User: How does this starting minibinder sit on its target, a DUF4377 domain-containing protein from Aquimarina?

Target: MKSFKMLLVLAVFLSIGCEDTVRCVFGTTTELRDKELSVASYEEDYFELISAKIPFDHCISDVFILDLPRGLDYYIYDCDTIEISGYPTDIGDFTIEVIIEIEEIEYDTFEDVGLCIDYETSKLYRLVVSRF

Starting design: NLPPPTTPEARQAHREEYNRLQQKHKAKLEAYKRALDELKAAQRSAPELVPALGEENARAYREYREALAEWKEFNAQIKQ

Folding the sequences together gives this model.
């Protein structure tokens, strides 16, 4: 009574979900680059840059960092680079999550549907704050 | 080629200038999009307005391209 219809509904839902989430399989992808961040020193000036590979004619439009040690802040440094800087006050070994969004910087007069571009990506980085 | 800023004050100046250029570009691009939409609407329903809106659209386009070029030049300096 219910099993076959439930399976069909679930299969359709899963298929729709997969199609909605499948993008950027081919072509240009947005990717934060691997980097071993320099060790920060407690209450000392810290400055670090993290770069991304982004599509032509796009720039970072927003950045957000989860679990950043207190005393540090983040900024867009340039089109494909973010900055982490400040005077950290939390000592420890942190795993931060950097999340970026990108946007087109030129107005395309062609319809821009169907381009395989990830407009948001994230990456985990290790950040150590030491007393010394 | 401009080296990365080495002092907190220089870093702040860099962030402020980059943000200024990015916001200027965004504002000019949005103004161009609006001018273009107004021109398209006039072409459909108010053809007597098309000459004036065409000139406004051309001006908005030029300003958008100028802001974009200024922003790209700043980015090129900090990259190289």
């Amino acid at each position: 009574m219910k099993s076959f219809k439930m399976l069909l509904v679930l299969a359709v839902f899963l298929s729709i979900g997969c199609e909605d989430t499948v993008r950027c399989v081919f072509g240009t992808t947005t990717e934060l680059r691997d980097k071993e961040l320099s060790v920060a020193s407690y209450e000392e000036d810290y400055f670090e840059l993290i770069s991304a590979k982004i599509p032509f004619d796009h720039c970072i439009s927003d950045v957000f960092i989860l679990d950043l040690p207190r005393g540090l802040d983040y900024y867009i440094y340039d089109c494909d680079t973010i900055e982490i800087s400040g005077y950290p006050t939390d000592i420890g070994d942190f795993t931060i999550e950097v999340i970026i969004e990108i946007e087109e910087i030129e107005y395309d007069t062609f319809e821009d549907v169907g381009l395989c571009i990830d407009y948001e990506t994230s990456k985990l980085y290790r950040l150590v704050v030491s007393r010394f | 080629n401009l080296p990365p800023p080495t002092t907190p004050e220089a870093r702040q100046a860099h962030r402020e200038e980059y943000n200024r250029l990015q916001q200027k570009h965004k504002a000019k691009l949005e103004a161009y999009k609006r001018a273009l939409d107004e021109l398209k609407a006039a072409q459909r329903s108010a053809p007597e307005l098309v000459p004036a809106l065409g000139e406004e659209n051309a001006r908005a386009y030029r300003e958008y391209r100028e802001a974009l070029a200024e922003w790209k030049e700043f980015n090129a300096q900090i990259k190289q």

Advisor: Two helices lie across the target's strands and loops. Binder R11, H14, R15 and Y18 meet the patch around target F47 and Y77, while binder H25, L68 and W71 gather around target I105. Several basic side chains pair with target carboxylates. All structures and binding effects here are predictions; no binder has been made or assayed.

User: With that as the baseline, what does P4->K/H25->A/K33->R do?

Advisor: The result is expected to be a much weaker binder. In the baseline, binder P4 grazes target Y77, H25 hydrogen-bonds to the target's I105 backbone, and K33 rests against target Y107. The variant has no reliable placement, and no single mutation can be blamed.

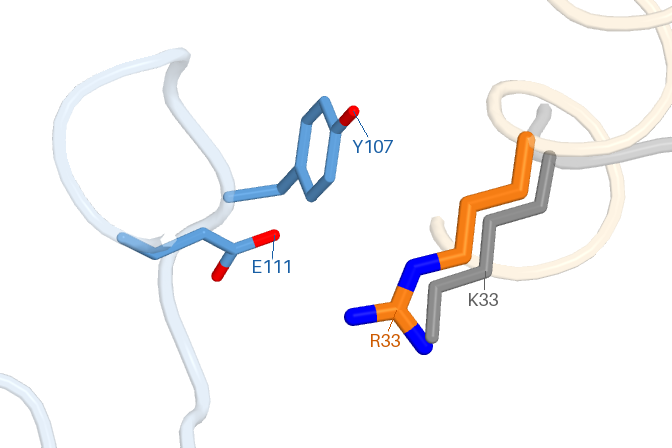
K33->R near target Y107 and E111, with the old side chain gray, the new one orange and target residues blue. In every panel, a dashed line is a polar contact in that particular model; the description keeps to bonds found in a majority of the models.

User: What about R11->D/Y64->F/K79->D?

Advisor: This too is expected to be a much weaker binder. Binder R11 normally pairs with target D45, and K79 with target D78 and D80, so aspartates plausibly bring repulsion. Binder Y64, which bonds to the target's Y107 backbone, also loses its hydroxyl. Without a dependable pose, the cause stays uncertain.

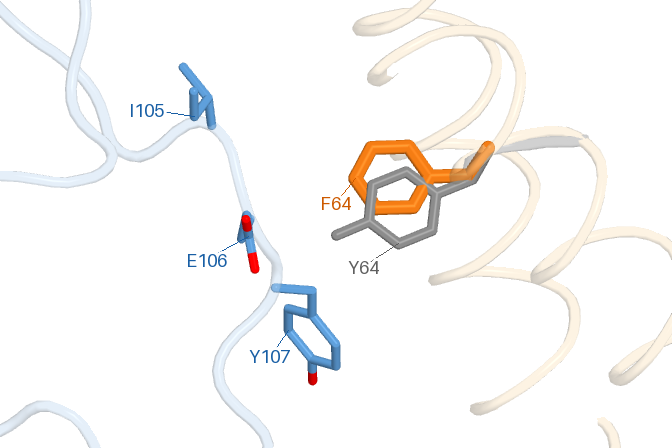
Y64->F, overlaid on the earlier pose, beside target I105, E106 and Y107.

User: And Q22->R?

Advisor: It is expected to be a comparable binder, so the baseline stays. Glutamine bonds to the target's I60 backbone; arginine bonds to that of S61 and forms a salt bridge with target E103. The exchange may simply balance out.

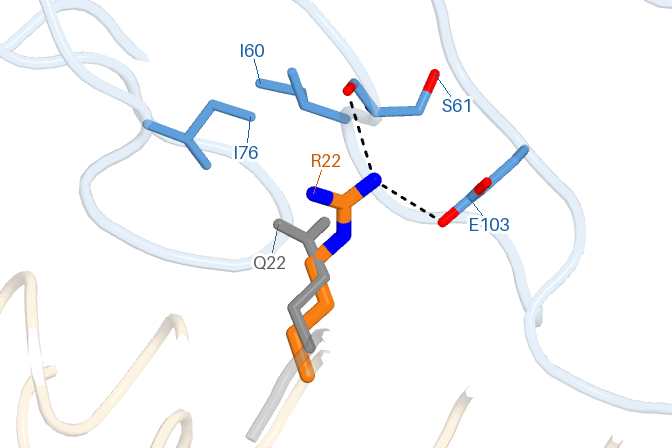
Q22->R with target I60, S61 and E103.

User: How does R15->H fare?

Advisor: It is expected to be a stronger binder and becomes the baseline. Histidine keeps arginine's contact with target Y75 and replaces the salt bridge to target E83 with a hydrogen bond and close packing. The compact ring may fit this strand surface better. Binder P4 also gains contact with target F47.

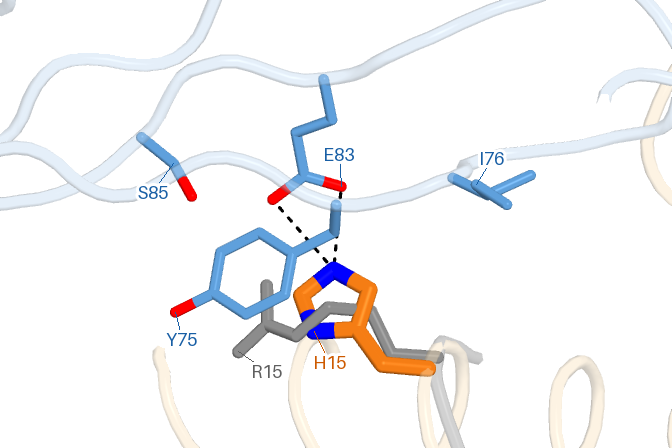
R15->H with target Y75 and E83.

User: What comes of Y18->L/I78->V/K79->F?

Advisor: A much weaker binder is expected. Binder L18 lies along target I76, Y77 and D78 but lacks tyrosine's bond to the C79 backbone. Binder position 78 shifts from target D78 to Y77. F79 touches both, surrendering lysine's salt bridges to target D78 and D80 and its bond to T81. Those polar losses may be responsible, though this step cannot separate them.

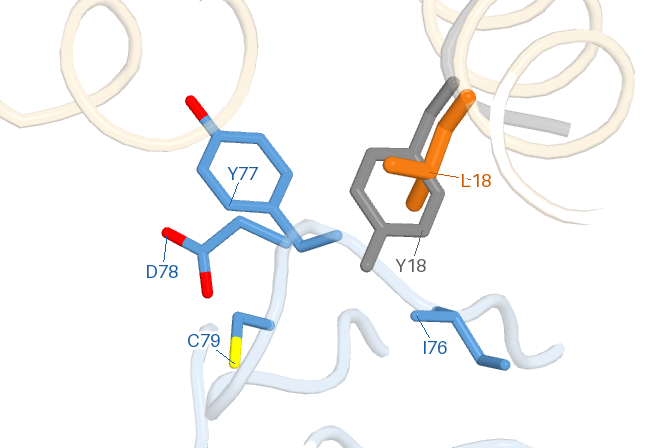
Y18->L with target I76, Y77, D78 and C79.

User: And I78->V alone?

Advisor: This is expected to be a stronger binder, and it joins H15 in the baseline. Isoleucine touches target D78, whereas the smaller valine also meets Y77, perhaps by settling closer. Binder Y18 loses its bond to target C79 here too, so that loss alone seems unlikely to explain the previous step.

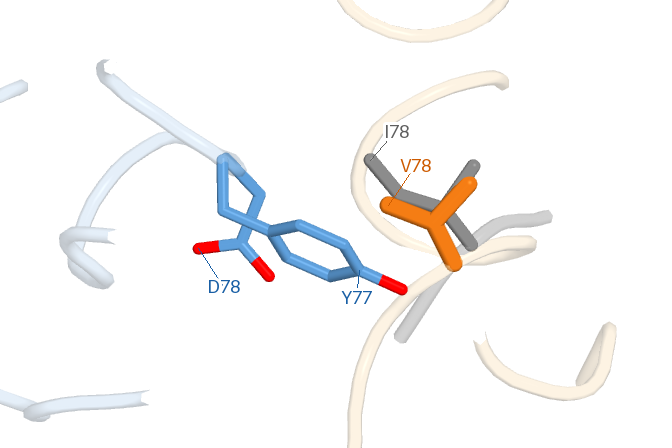
I78->V with target Y77 and D78.

User: What does H25->D do?

Advisor: The variant is expected to be a much weaker binder. Histidine lies against target I105 and bonds to its backbone, while aspartate holds no lasting contact. A carboxylate cannot donate a hydrogen bond and may be repelled by this acidic stretch. New contacts from binder Y64 and K72 to I105 apparently cannot compensate.

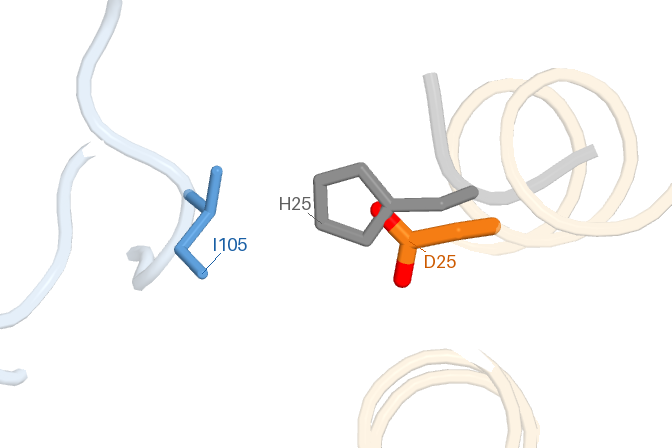
H25->D beside target I105.

User: How about R11->L?

Advisor: Again, a much weaker binder is expected. Leucine keeps the contact with target F47 and touches E83, but loses the salt bridge to target D45. Hydrophobic contact alone seems insufficient here.

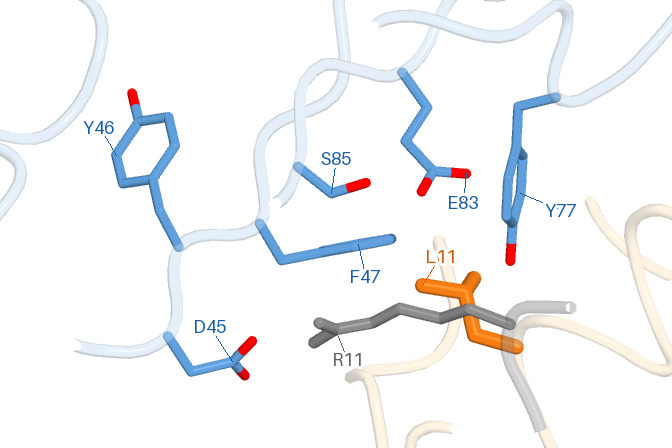
R11->L with target D45, F47 and E83.

User: And Y64->G?

Advisor: It is expected to be about as strong a binder, and is not kept. Tyrosine bonds to the target's Y107 backbone; glycine uses its own backbone to bond to Y107. Binder H25, L29 and Y61 gain contacts with that residue as K33 loses one, possibly offsetting the missing ring.

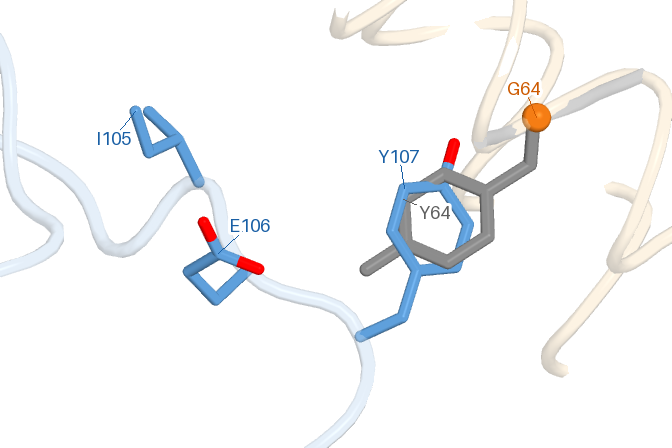
Y64->G with target I105, E106 and Y107.

User: What happens with Q22->R/H25->N/W71->F?

Advisor: The combination is expected to be a stronger binder, and all three mutations enter the baseline. Binder R22 trades the bond to target I60 for contact with S61 and a salt bridge to E103. N25 preserves the bond to the target's I105 backbone with a neutral amide, and F71 covers target C59 and I105 as tryptophan does. Binder Y18 now bonds to the I60 backbone and touches target C79. Since Q22->R alone makes little difference on the starting design, the gain may need the other mutations.

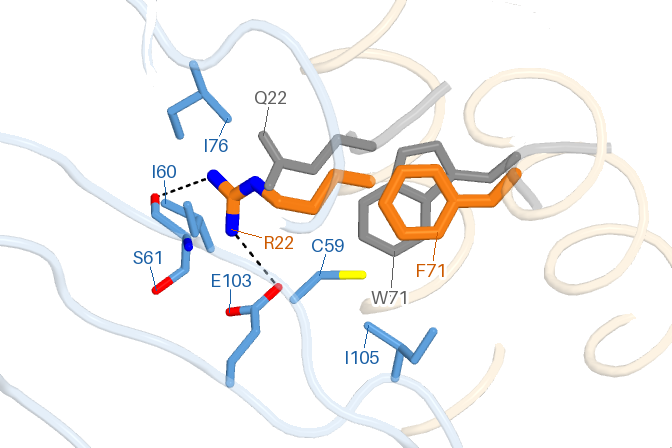
Q22->R/W71->F with target C59, S61, E103 and I105.

User: What about K40->L?

Advisor: An equally good binder, roughly, is expected, and the baseline stands. Lysine only brushes target Y107 and leucine makes no persistent contact, suggesting a peripheral position.

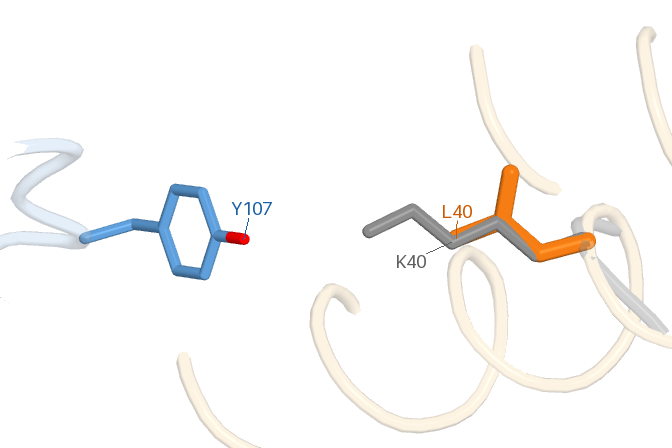
K40->L near target Y107.

User: And L36->N?

Advisor: This is also expected to be a similar binder, so L36 stays. Nonpolar contact with target Y107 becomes a hydrogen bond, while binder R65 loses its salt bridge to target E106, perhaps an even trade.

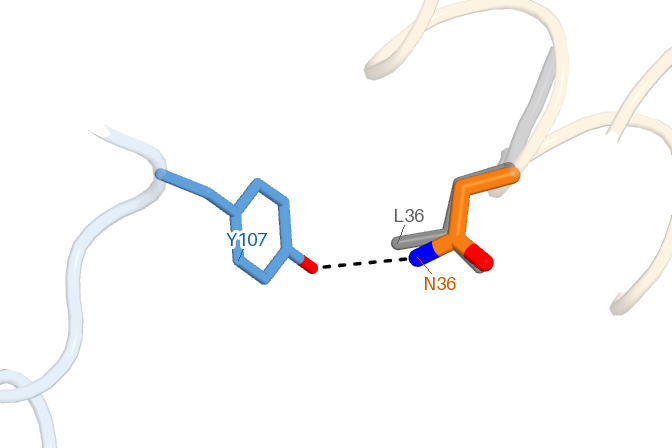
L36->N beside target Y107.

User: How does P3->V/R11->E/K33->R fare?

Advisor: It is expected to be a much weaker binder, with no trustworthy pose. In the baseline, binder P3 skims target Y77, and K33 pairs with target E104 and touches Y107. Reversing R11's charge beside target D45 is a plausible cause, though this step does not isolate it.

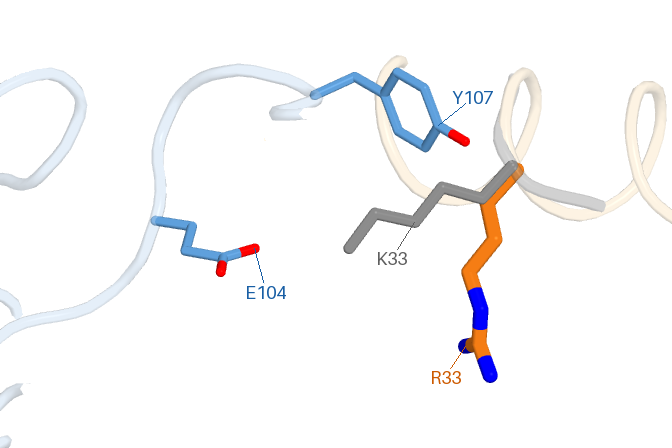
K33->R, overlaid on the earlier pose, with target E104 and Y107.

User: What does K72->F do?

Advisor: A weaker binder is expected. Phenylalanine leans on target I105 but gives up lysine's salt bridge to E106, and binder Y18 loses its bond to target I60. Charge seems more useful than a ring beside this acidic loop.

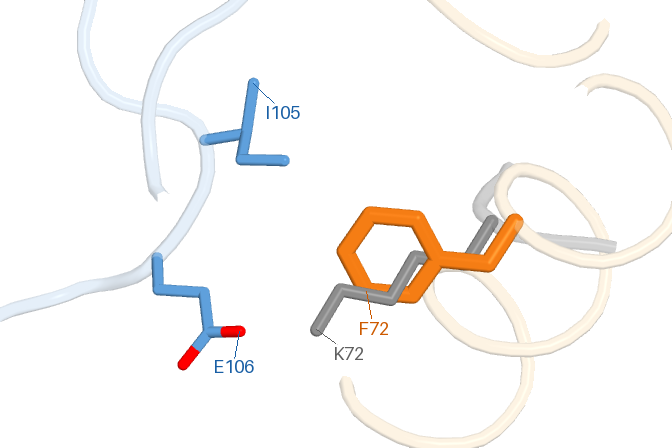
K72->F with target I105 and E106.

User: And N25->Y?

Advisor: That is expected to be a weaker binder. Tyrosine touches target I105 without asparagine's backbone bond, and binder Y18 loses its contacts with target I60 and C79. The bulky ring may displace the helix.

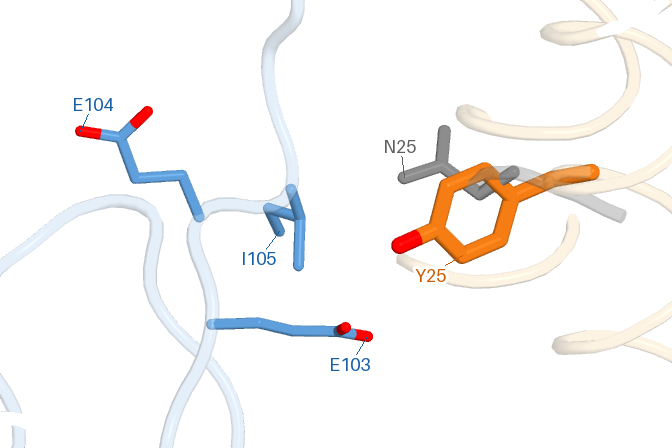
N25->Y with target E103, E104 and I105.

User: What comes of R11->N?

Advisor: The design is expected to be a much weaker binder. Asparagine bonds to target E83 but loses both D45 and F47, probably for lack of arginine's charge and reach. Binder V78 and Q80 also lose interactions with target Y77.

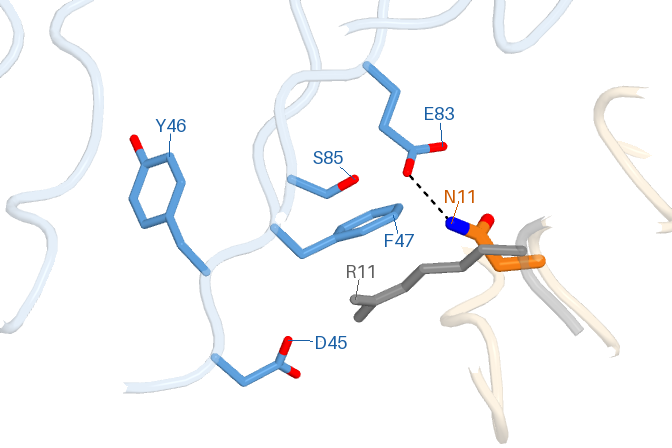
R11->N with target D45, F47 and E83.

User: How about H14->L/Y64->L/K79->Y?

Advisor: A much weaker binder is expected, in a different pose. Binder H14 and Y64 ordinarily bond to the backbones of target Y77 and Y107, and K79 pairs with target D80. Now L14 meets target L115, L64 meets target L66, and Y79 lies against target T29 and L115 through D118. Removing these polar anchors together may undo the original placement.

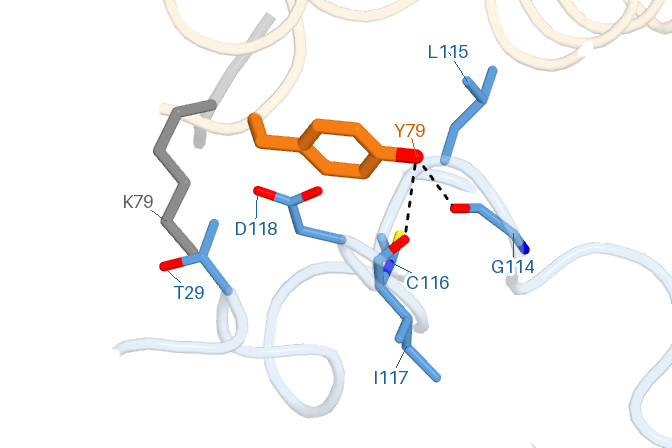
K79->Y, with the old binder overlaid on the new pose, near target T29, L115 and I117.

User: And P4->N/Y18->F/K33->E?

Advisor: This is expected to be a much weaker binder. Binder N4 loses proline's contacts with target F47 and Y77. F18 still touches target I76 and D78 but, lacking the hydroxyl, makes no bond to I60. E33 stays against target Y107 without the salt bridge to E104. Any of these losses could contribute.

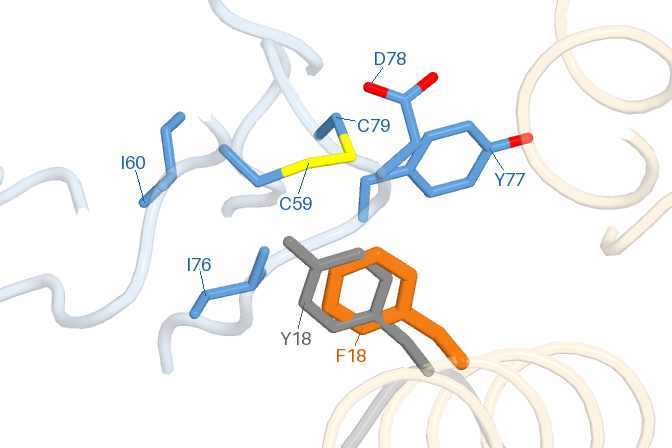
Y18->F with target I60, I76, D78 and C79.

User: Which design comes out best?

Advisor: The one carrying R15->H/Q22->R/H25->N/W71->F/I78->V, which is expected to be a much stronger binder than the start and has a confidently predicted interface.

Final design: NLPPPTTPEARQAHHEEYNRLRQKNKAKLEAYKRALDELKAAQRSAPELVPALGEENARAYREYREALAEFKEFNAQVKQ

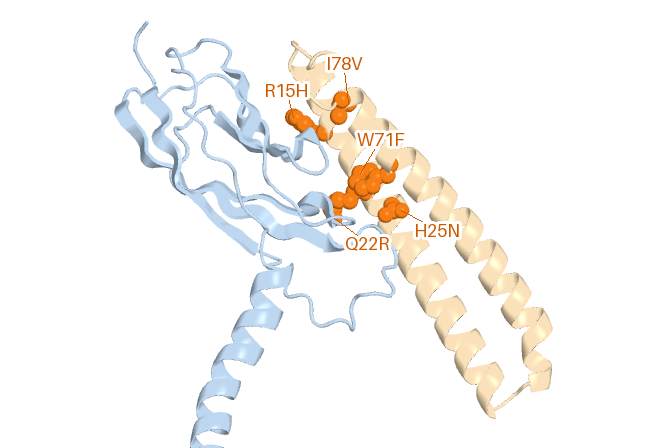
The final complex, with the target pale blue, the binder pale orange and mutated side chains as orange spheres.

User: What does this target want from a binder?

Advisor: The predictions favor positive charges facing its carboxylates, combined with hydrogen bonds to its exposed backbone. Binder R11, spanning target D45 and F47, is the clearest case, followed by K72 opposite target E106. Position 25 appears to need a compact hydrogen-bond donor, asparagine or histidine, at target I105. Histidine suits position 15, against target Y75 and E83, and valine suits 78, against target Y77 and D78.

Binder H14 and Y18 supply further backbone bonds, R22, K33 and K79 salt bridges, and F71 aromatic packing, though support for them comes from combined mutations. Positions 36, 40 and 64 tolerate the single changes tried. The predictions argue against replacing R11, putting an acid or tyrosine at 25, and trading salt bridges for hydrophobic contact on this acidic surface.